Fitting an antibody to a bacterial monooxygenase

A tyrosine sits on a helix of the target, a bacterial antibiotic biosynthesis monooxygenase, offering a ring to pack against and a hydroxyl for hydrogen bonding. Here we compare a series of antibody Fv variants directed at the surface around it. All structures and changes in binding are computed, and none is measured.

Target: MTHVLAVSTVTDDGAFWQALKKAYAQLPKGAKWKLAVASKDGGKAVNVLTHDSVHSVREFFEAHAGAHATTEYFEADAANAVGLPR

Starting design: VH: QVQLVESGGGVVRPGRSLRLSCAASGFTFSSYSMNWVRQAPGKGLEWVAYINNDGSKKYYRDSVKGRFTISRDDSKNTLYLQMNSLRTEDTAVYYCARNEIAKDVIIFFGLGLDVWGLGTTVTVSS VL: DIVMTQSPLSLSVTPGEPASISCRSSQSSPNGDPSIIVDWYLQKPGHSPQLLIYLITKRASGVPDRFSGSGSGTEYTLKISRVEAEDVGVYYCMQDGIYPYTFGQGTKLEIK

Predicted structure:
Amino acid sequence: MTHVLAVSTVTDDGAFWQALKKAYAQLPKGAKWKLAVASKDGGKAVNVLTHDSVHSVREFFEAHAGAHATTEYFEADAANAVGLPR
Amino acid sequence: QVQLVESGGGVVRPGRSLRLSCAASGFTFSSYSMNWVRQAPGKGLEWVAYINNDGSKKYYRDSVKGRFTISRDDSKNTLYLQMNSLRTEDTAVYYCARNEIAKDVIIFFGLGLDVWGLGTTVTVSS
Amino acid sequence: DIVMTQSPLSLSVTPGEPASISCRSSQSSPNGDPSIIVDWYLQKPGHSPQLLIYLITKRASGVPDRFSGSGSGTEYTLKISRVEAEDVGVYYCMQDGIYPYTFGQGTKLEIK
């Protein structure tokens, strides 16, 4: 399982989080949503998901939230992370 | 035990006001978003209002916008519904209800309504 | 507002037999995908509602596995694989993906 860091610049805060609620309801088999956090002004969000690859997380996340944010995706260094939910 | 207890219902004439309270216990109230849901006699459920965990976001059904105000006081573990300009169609049992939160992830949106109170009855009649 | 339409409005079931309740939404999501978020509630006679299913398919704590939810687009279904006497009451779907949240009109389940 690959931990993926999704860093979003959010264009429509309300629509973005409604789309993410729908995405969470349709999480692929074996995927987990470890973390979701937003800046207070709603302009930035960080999400950590696990699945088969960075590519599989990108496809899933873009399908749901891509219209409401520009997102960069990185493989997260989960082995050296502190405070990441199991 | 996780518990929600509503109070403040009563019989009032149209145009008057009531304030409903919902006392929460057995859980960290400030971590949960909260709702009011009503049920007219012999009718179905009708969502009324929502407030998020820090009170920064509130939503209402259209028929109560401008008349009802949802609020919370986390220091008293209490949810409120201020109901002004009451109408006969507001007659119902009013429930407070808590949104479930996912235990395996930190997310901002509320899930299903997992805990409900017993309700408090509001009757608006002339 | 999204209107949720339940079918049937009442149903009479022999104990041990399956039951199925459907819920149809009046509109799709903003991006053209008709998917919404549906929860299911049971109100037993004389009681407050209780959560059965949230996020379309997830069972609430303490809910027996004979209850299942499914659906996508505008069609959502609650199934009870084997109805028991304790399952009597009124079942409501609710969408909570788009404000305002809206309930279906209810389906009364009775035992034959």

Numbering runs sequentially along each chain, without an antibody scheme. Binder residues are marked VH or VL, and unmarked residues belong to the target.

Initially, the VH CDR-H3 loop meets that tyrosine, Tyr24, its helical neighbours and the strand from Trp33 to Ala36. VL lies along the helix, where VL Asp96 forms a salt bridge with Lys21. Each round mutates the parent sequence, meaning the best design so far.

Problem 1. What follows from changing VH valine 105 to leucine, isoleucine 106 to valine and glycine 110 to tryptophan, plus VL asparagine 31 to tryptophan?

Solution. A predicted loss, so the parent sequence stays. VH Val105 had rested against Tyr24, Trp33 and Lys34, while the backbones of VH Ile106 and VH Gly110 bonded to Ala36 and Lys21 respectively. The variant cannot be placed reliably, leaving the cause open.

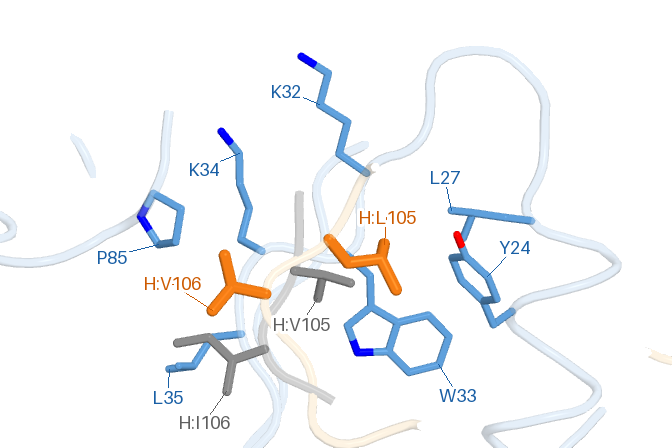
VH valine 105 to leucine and isoleucine 106 to valine near Tyr24, Trp33 and Lys34, with old side chains gray, new ones orange and target residues blue. Only one of the repeated predictions is pictured each time, with dashes for its possible hydrogen bonds; the text follows the consensus of the predictions, so the two can differ.

Problem 2. Does VL isoleucine 36 to valine matter?

Solution. It is predicted to be tolerated, without benefit, and is not kept. Neither side chain makes lasting contact with the target.

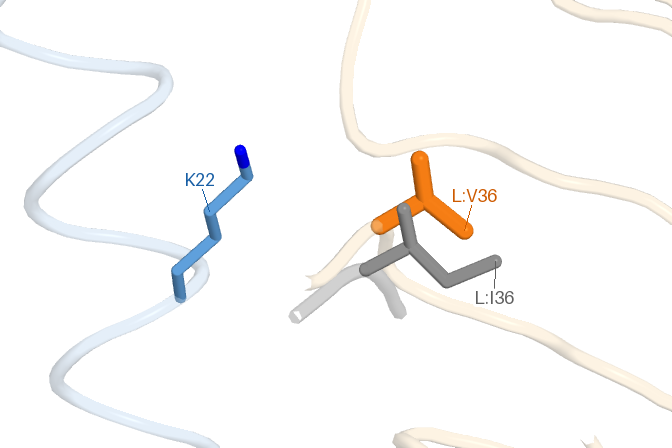
VL isoleucine 36 to valine, with Lys22.

Problem 3. How about VH aspartate 104 to phenylalanine, with VL asparagine 31 to tryptophan, leucine 55 to glutamate and tyrosine 101 to isoleucine?

Solution. This is a far poorer predicted binder. No dependable pose emerges, but phenylalanine cannot reproduce the hydrogen bond from VH Asp104 to Tyr24, and glutamate puts charge where VL Leu55 covered Tyr24 and Ala25. Either could contribute.

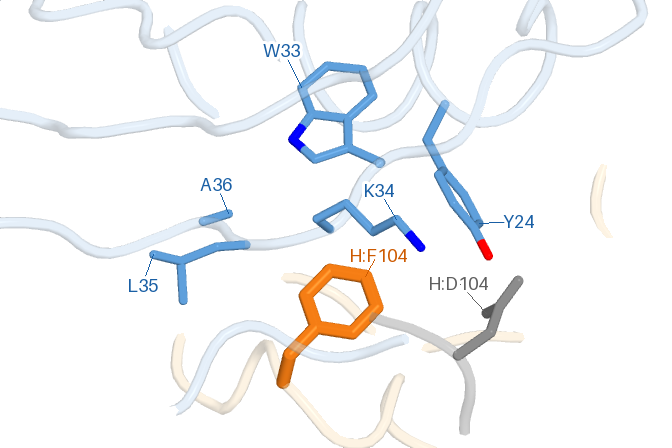
VH aspartate 104 to phenylalanine, overlaid on the earlier pose, near Tyr24 and Trp33.

Problem 4. What happens with VH valine 105 to methionine, plus VL isoleucine 36 to valine, isoleucine 37 to valine and tyrosine 99 to histidine?

Solution. The modelled interaction gets stronger, and all four mutations carry forward. VH Met105 lies against Tyr24 and Trp33, VL Val37 retains Lys21 and Lys22, and the other two only graze the target. Packing on Lys34 and the bond from VH Ile106 to Ala36 disappear, so the contacts do not explain the gain.

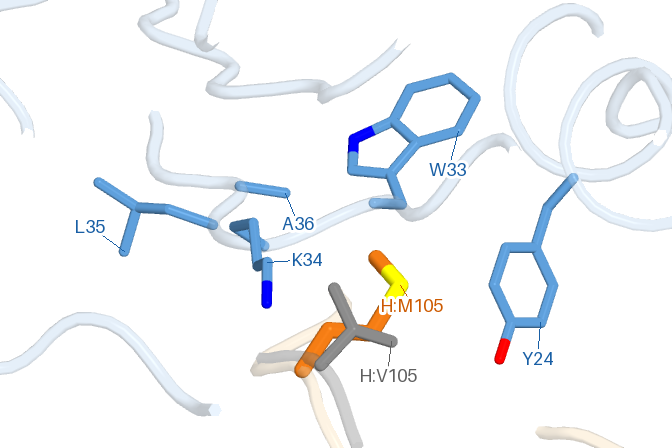
VH valine 105 to methionine beside Tyr24, Trp33 and Lys34.

Problem 5. What does VH phenylalanine 109 to asparagine do?

Solution. It is expected to reduce affinity. The ring lay across Leu20, Lys21 and Tyr24, whereas small, polar asparagine finds no stable partner. This patch probably needs a broad nonpolar surface, so phenylalanine stays.

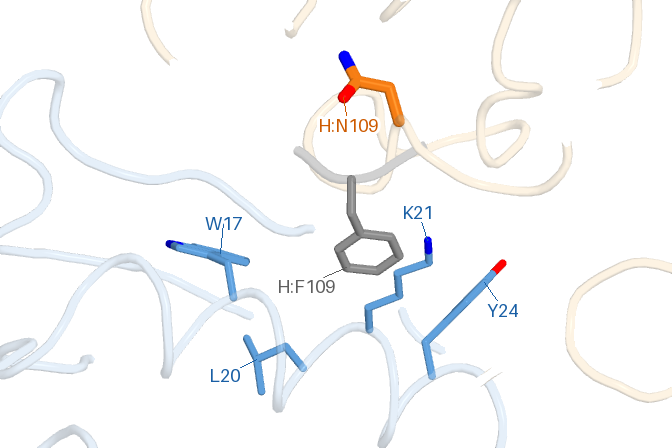
VH phenylalanine 109 to asparagine near Leu20, Lys21 and Tyr24.

Problem 6. And VH phenylalanine 109 to glutamate, with VL serine 29 to arginine, glycine 97 to arginine and tyrosine 101 to serine?

Solution. The predicted loss is large, and the pose is uncertain. The three VL positions had only skimmed the target, making charge in place of the VH ring a plausible, unproven cause.

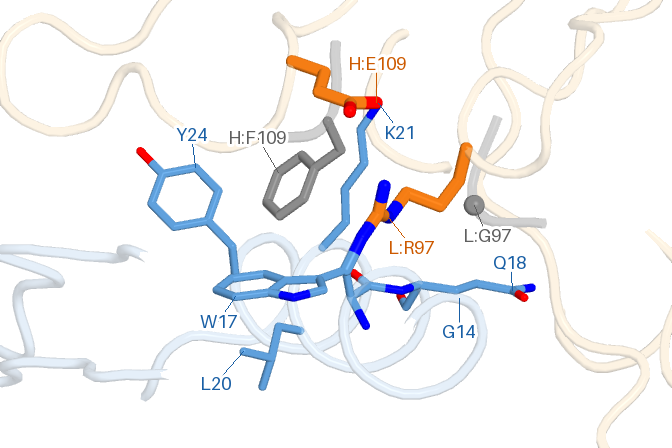
VH phenylalanine 109 to glutamate and VL glycine 97 to arginine, with Gln18, Lys21 and Tyr24.

Problem 7. How does VL glycine 97 to tyrosine fare?

Solution. Predicted binding is about unchanged, and the parent sequence stands. Glycine brushed Gln18 and Lys21, while tyrosine settles against Gln18 and Lys22. Extra contact need not bring an advantage.

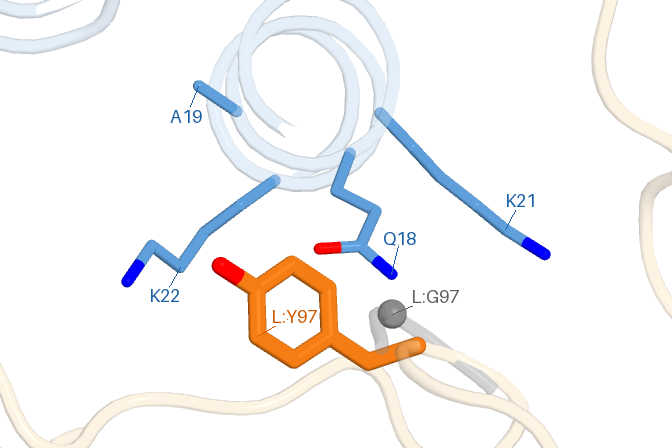
VL glycine 97 to tyrosine beside Gln18 and Lys22.

Problem 8. What comes of VH isoleucine 107 to glycine?

Solution. It is predicted to be advantageous and is kept. Isoleucine had no persistent contact, and glycine hardly reaches Ala36. Next door, however, VH Ile106 gains backbone hydrogen bonds with Lys34 and Ala36 and packs against Pro85. Glycine's flexibility may let the loop align with the strand.

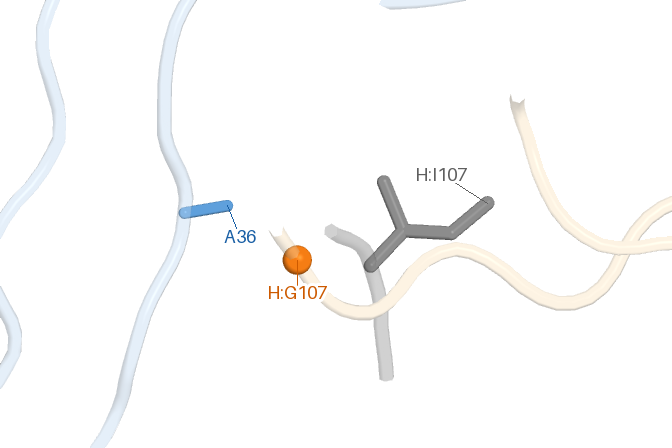
VH isoleucine 107 to glycine near Ala36.

Problem 9. What about VH glycine 110 to aspartate?

Solution. A predicted gain, which joins the parent sequence. The backbone bond to Lys21 persists, while VH Lys57 loses its salt bridge with Asp13. Negative charge near Lys21 might help, but no new contact accounts for the result.

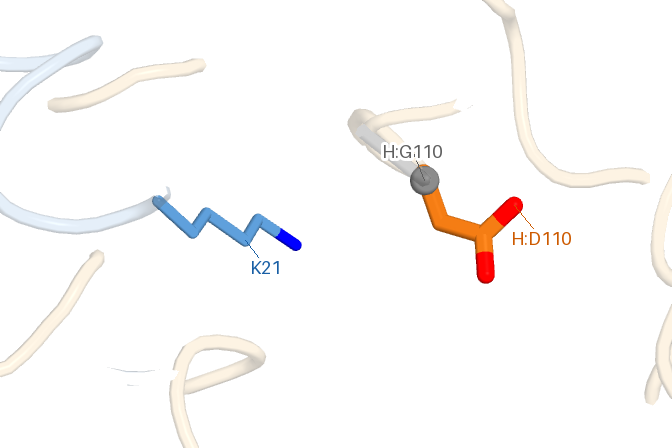
VH glycine 110 to aspartate beside Lys21.

Problem 10. What if we change VH aspartate 104 to tryptophan, methionine 105 to leucine and glycine 107 to alanine, plus VL serine 35 to aspartate?

Solution. The modelled interaction gets weaker. VH positions 104 and 105 leave Tyr24 for contacts along the strand, VH Ile106 loses its backbone bonds, and VL position 35 switches from Lys22 to Gln18. The loop seems to shift unfavorably, though no single mutation can be blamed.

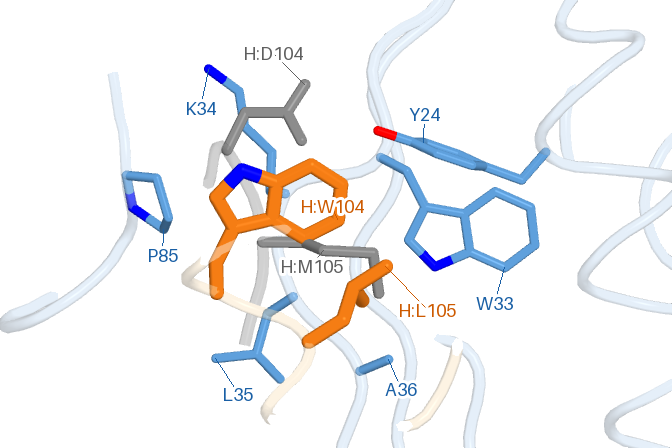
VH methionine 105 to leucine and aspartate 104 to tryptophan, with the old binder overlaid on the new pose, near Tyr24, Lys34 and Pro85.

Problem 11. How do VH isoleucine 106 to glutamate and phenylalanine 109 to leucine combine with VL aspartate 33 to glutamate and serine 35 to glycine?

Solution. They are predicted to be severely damaging. VH Glu106 lets go of the strand, VH Leu109 keeps only Lys21 and Tyr24, and VL Gly35 loses the bond to Lys22. A new salt bridge from VL Glu33 to Lys22 apparently cannot compensate.

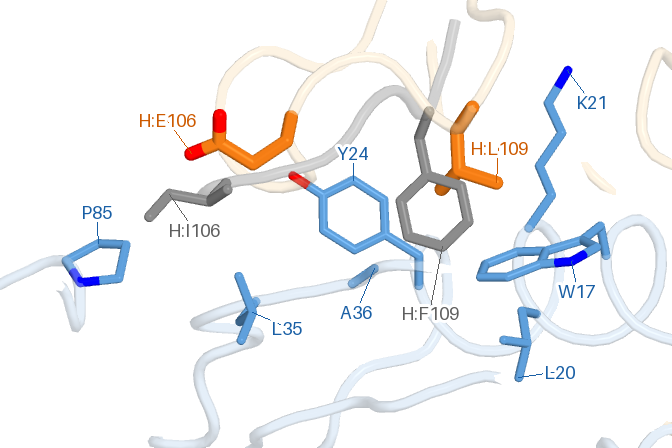
VH phenylalanine 109 to leucine and isoleucine 106 to glutamate, with Tyr24, Leu35 and Ala36.

Problem 12. What results from VH phenylalanine 109 to glycine and leucine 111 to phenylalanine, plus VL asparagine 31 to glutamate and leucine 55 to isoleucine?

Solution. Expected affinity falls sharply. VH Phe111 adds Lys21 to its Tyr24 contact, VL Ile55 packs as leucine did, and VL position 31 was peripheral. The likeliest cause is VH Gly109, which abandons Trp17, Leu20, Lys21, Tyr24 and Trp33.

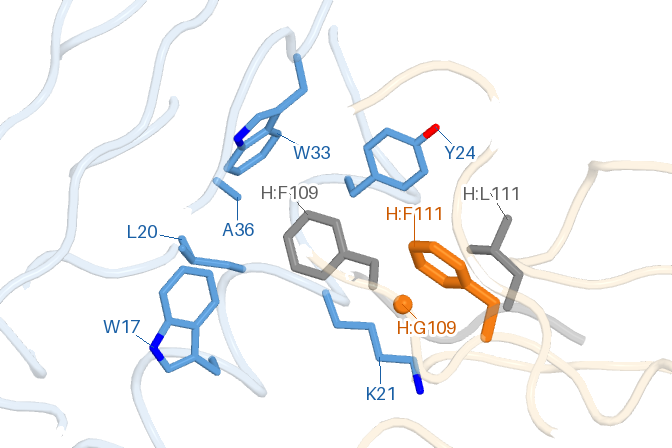
VH phenylalanine 109 to glycine and leucine 111 to phenylalanine near Trp17, Lys21 and Tyr24.

Problem 13. What of VH phenylalanine 109 to valine and aspartate 110 to alanine, with VL leucine 55 to asparagine and isoleucine 98 to threonine?

Solution. The result is a much poorer predicted binder, with no trustworthy pose. All four original residues touched the helix, including VL Ile98 at Gln18, so smaller or more polar replacements may loosen several contacts together.

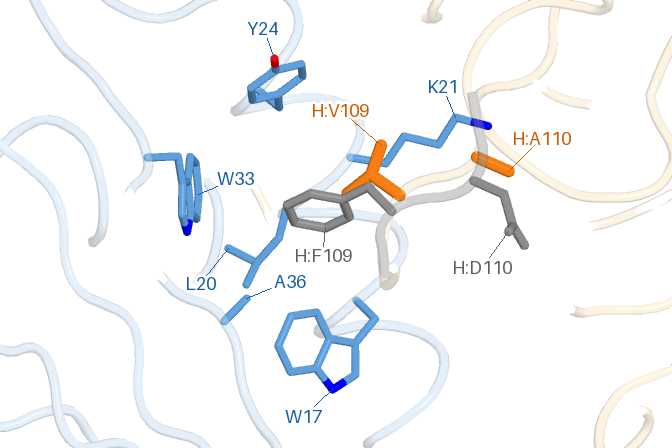
VH phenylalanine 109 to valine and aspartate 110 to alanine near Leu20, Lys21 and Tyr24.

Problem 14. What is the effect of VL leucine 55 to serine?

Solution. It brings a predicted loss. Serine still meets Ala25 but no longer reaches Tyr24, suggesting that leucine's nonpolar cover of the ring matters.

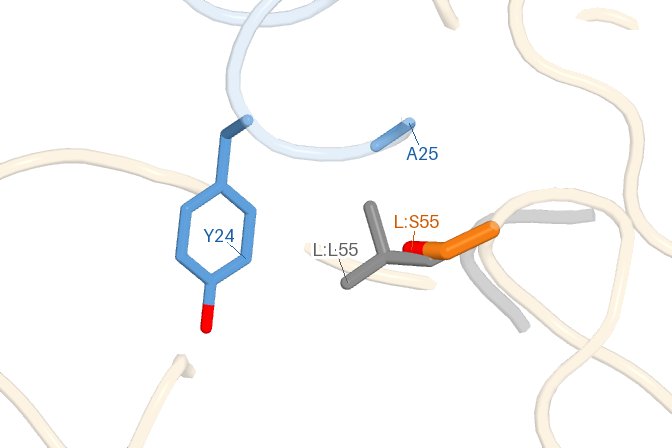
VL leucine 55 to serine beside Tyr24 and Ala25.

Problem 15. How does VH isoleucine 106 to tyrosine compare?

Solution. The modelled interaction becomes far weaker. Tyrosine retains Pro85 but loses Leu35 and the backbone bonds to Lys34 and Ala36, while VH Phe109 loses Trp33. The bulky ring probably displaces the loop, whereas beta-branched isoleucine suits strand pairing.

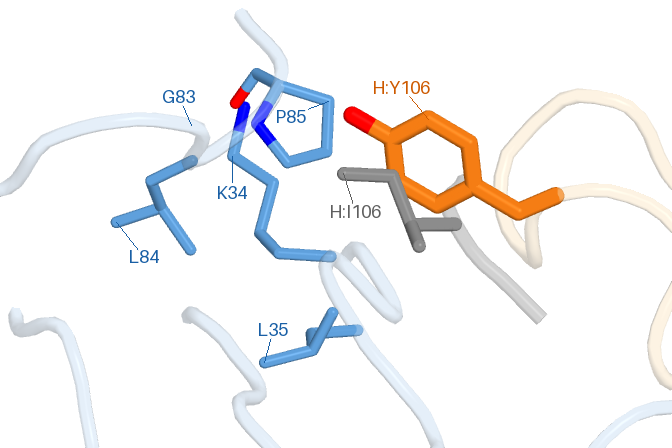
VH isoleucine 106 to tyrosine near Lys34, Leu35 and Pro85.

The best design is that of round 9, carrying VH Met105, Gly107 and Asp110 with VL Val36, Val37 and His99. It is a far better predicted binder than the start, with moderate confidence in its modelled interface.

Final design: VH: QVQLVESGGGVVRPGRSLRLSCAASGFTFSSYSMNWVRQAPGKGLEWVAYINNDGSKKYYRDSVKGRFTISRDDSKNTLYLQMNSLRTEDTAVYYCARNEIAKDMIGFFDLGLDVWGLGTTVTVSS VL: DIVMTQSPLSLSVTPGEPASISCRSSQSSPNGDPSVVVDWYLQKPGHSPQLLIYLITKRASGVPDRFSGSGSGTEYTLKISRVEAEDVGVYYCMQDGIHPYTFGQGTKLEIK

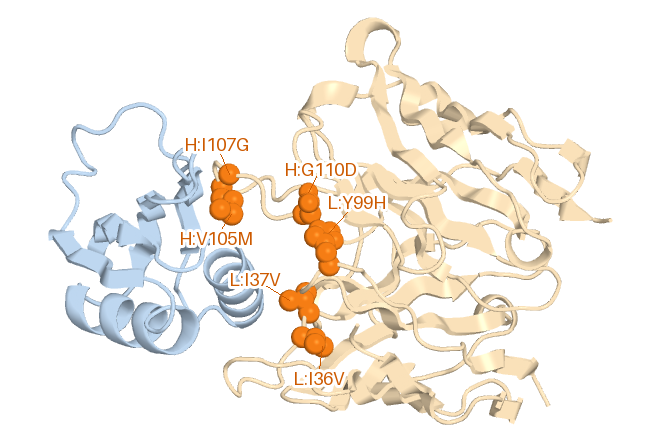
The final complex, with the target pale blue, the binder pale orange and side chains that differ from the start as orange spheres.

For this target, the predictions favor an aromatic ring at VH 109 against the patch around Tyr24, with nonpolar leucine at VL 55 alongside. They also favor isoleucine at VH 106, pairing its backbone with the strand, followed by flexible glycine. Aspartate is preferred to glycine at VH 110, near Lys21. VH Asp104, VH Met105 and VL Asp96 supply further contacts, though none was tested alone. Avoid small or polar residues at VH 109, serine at VL 55, and changes that pull VH 106 off the strand.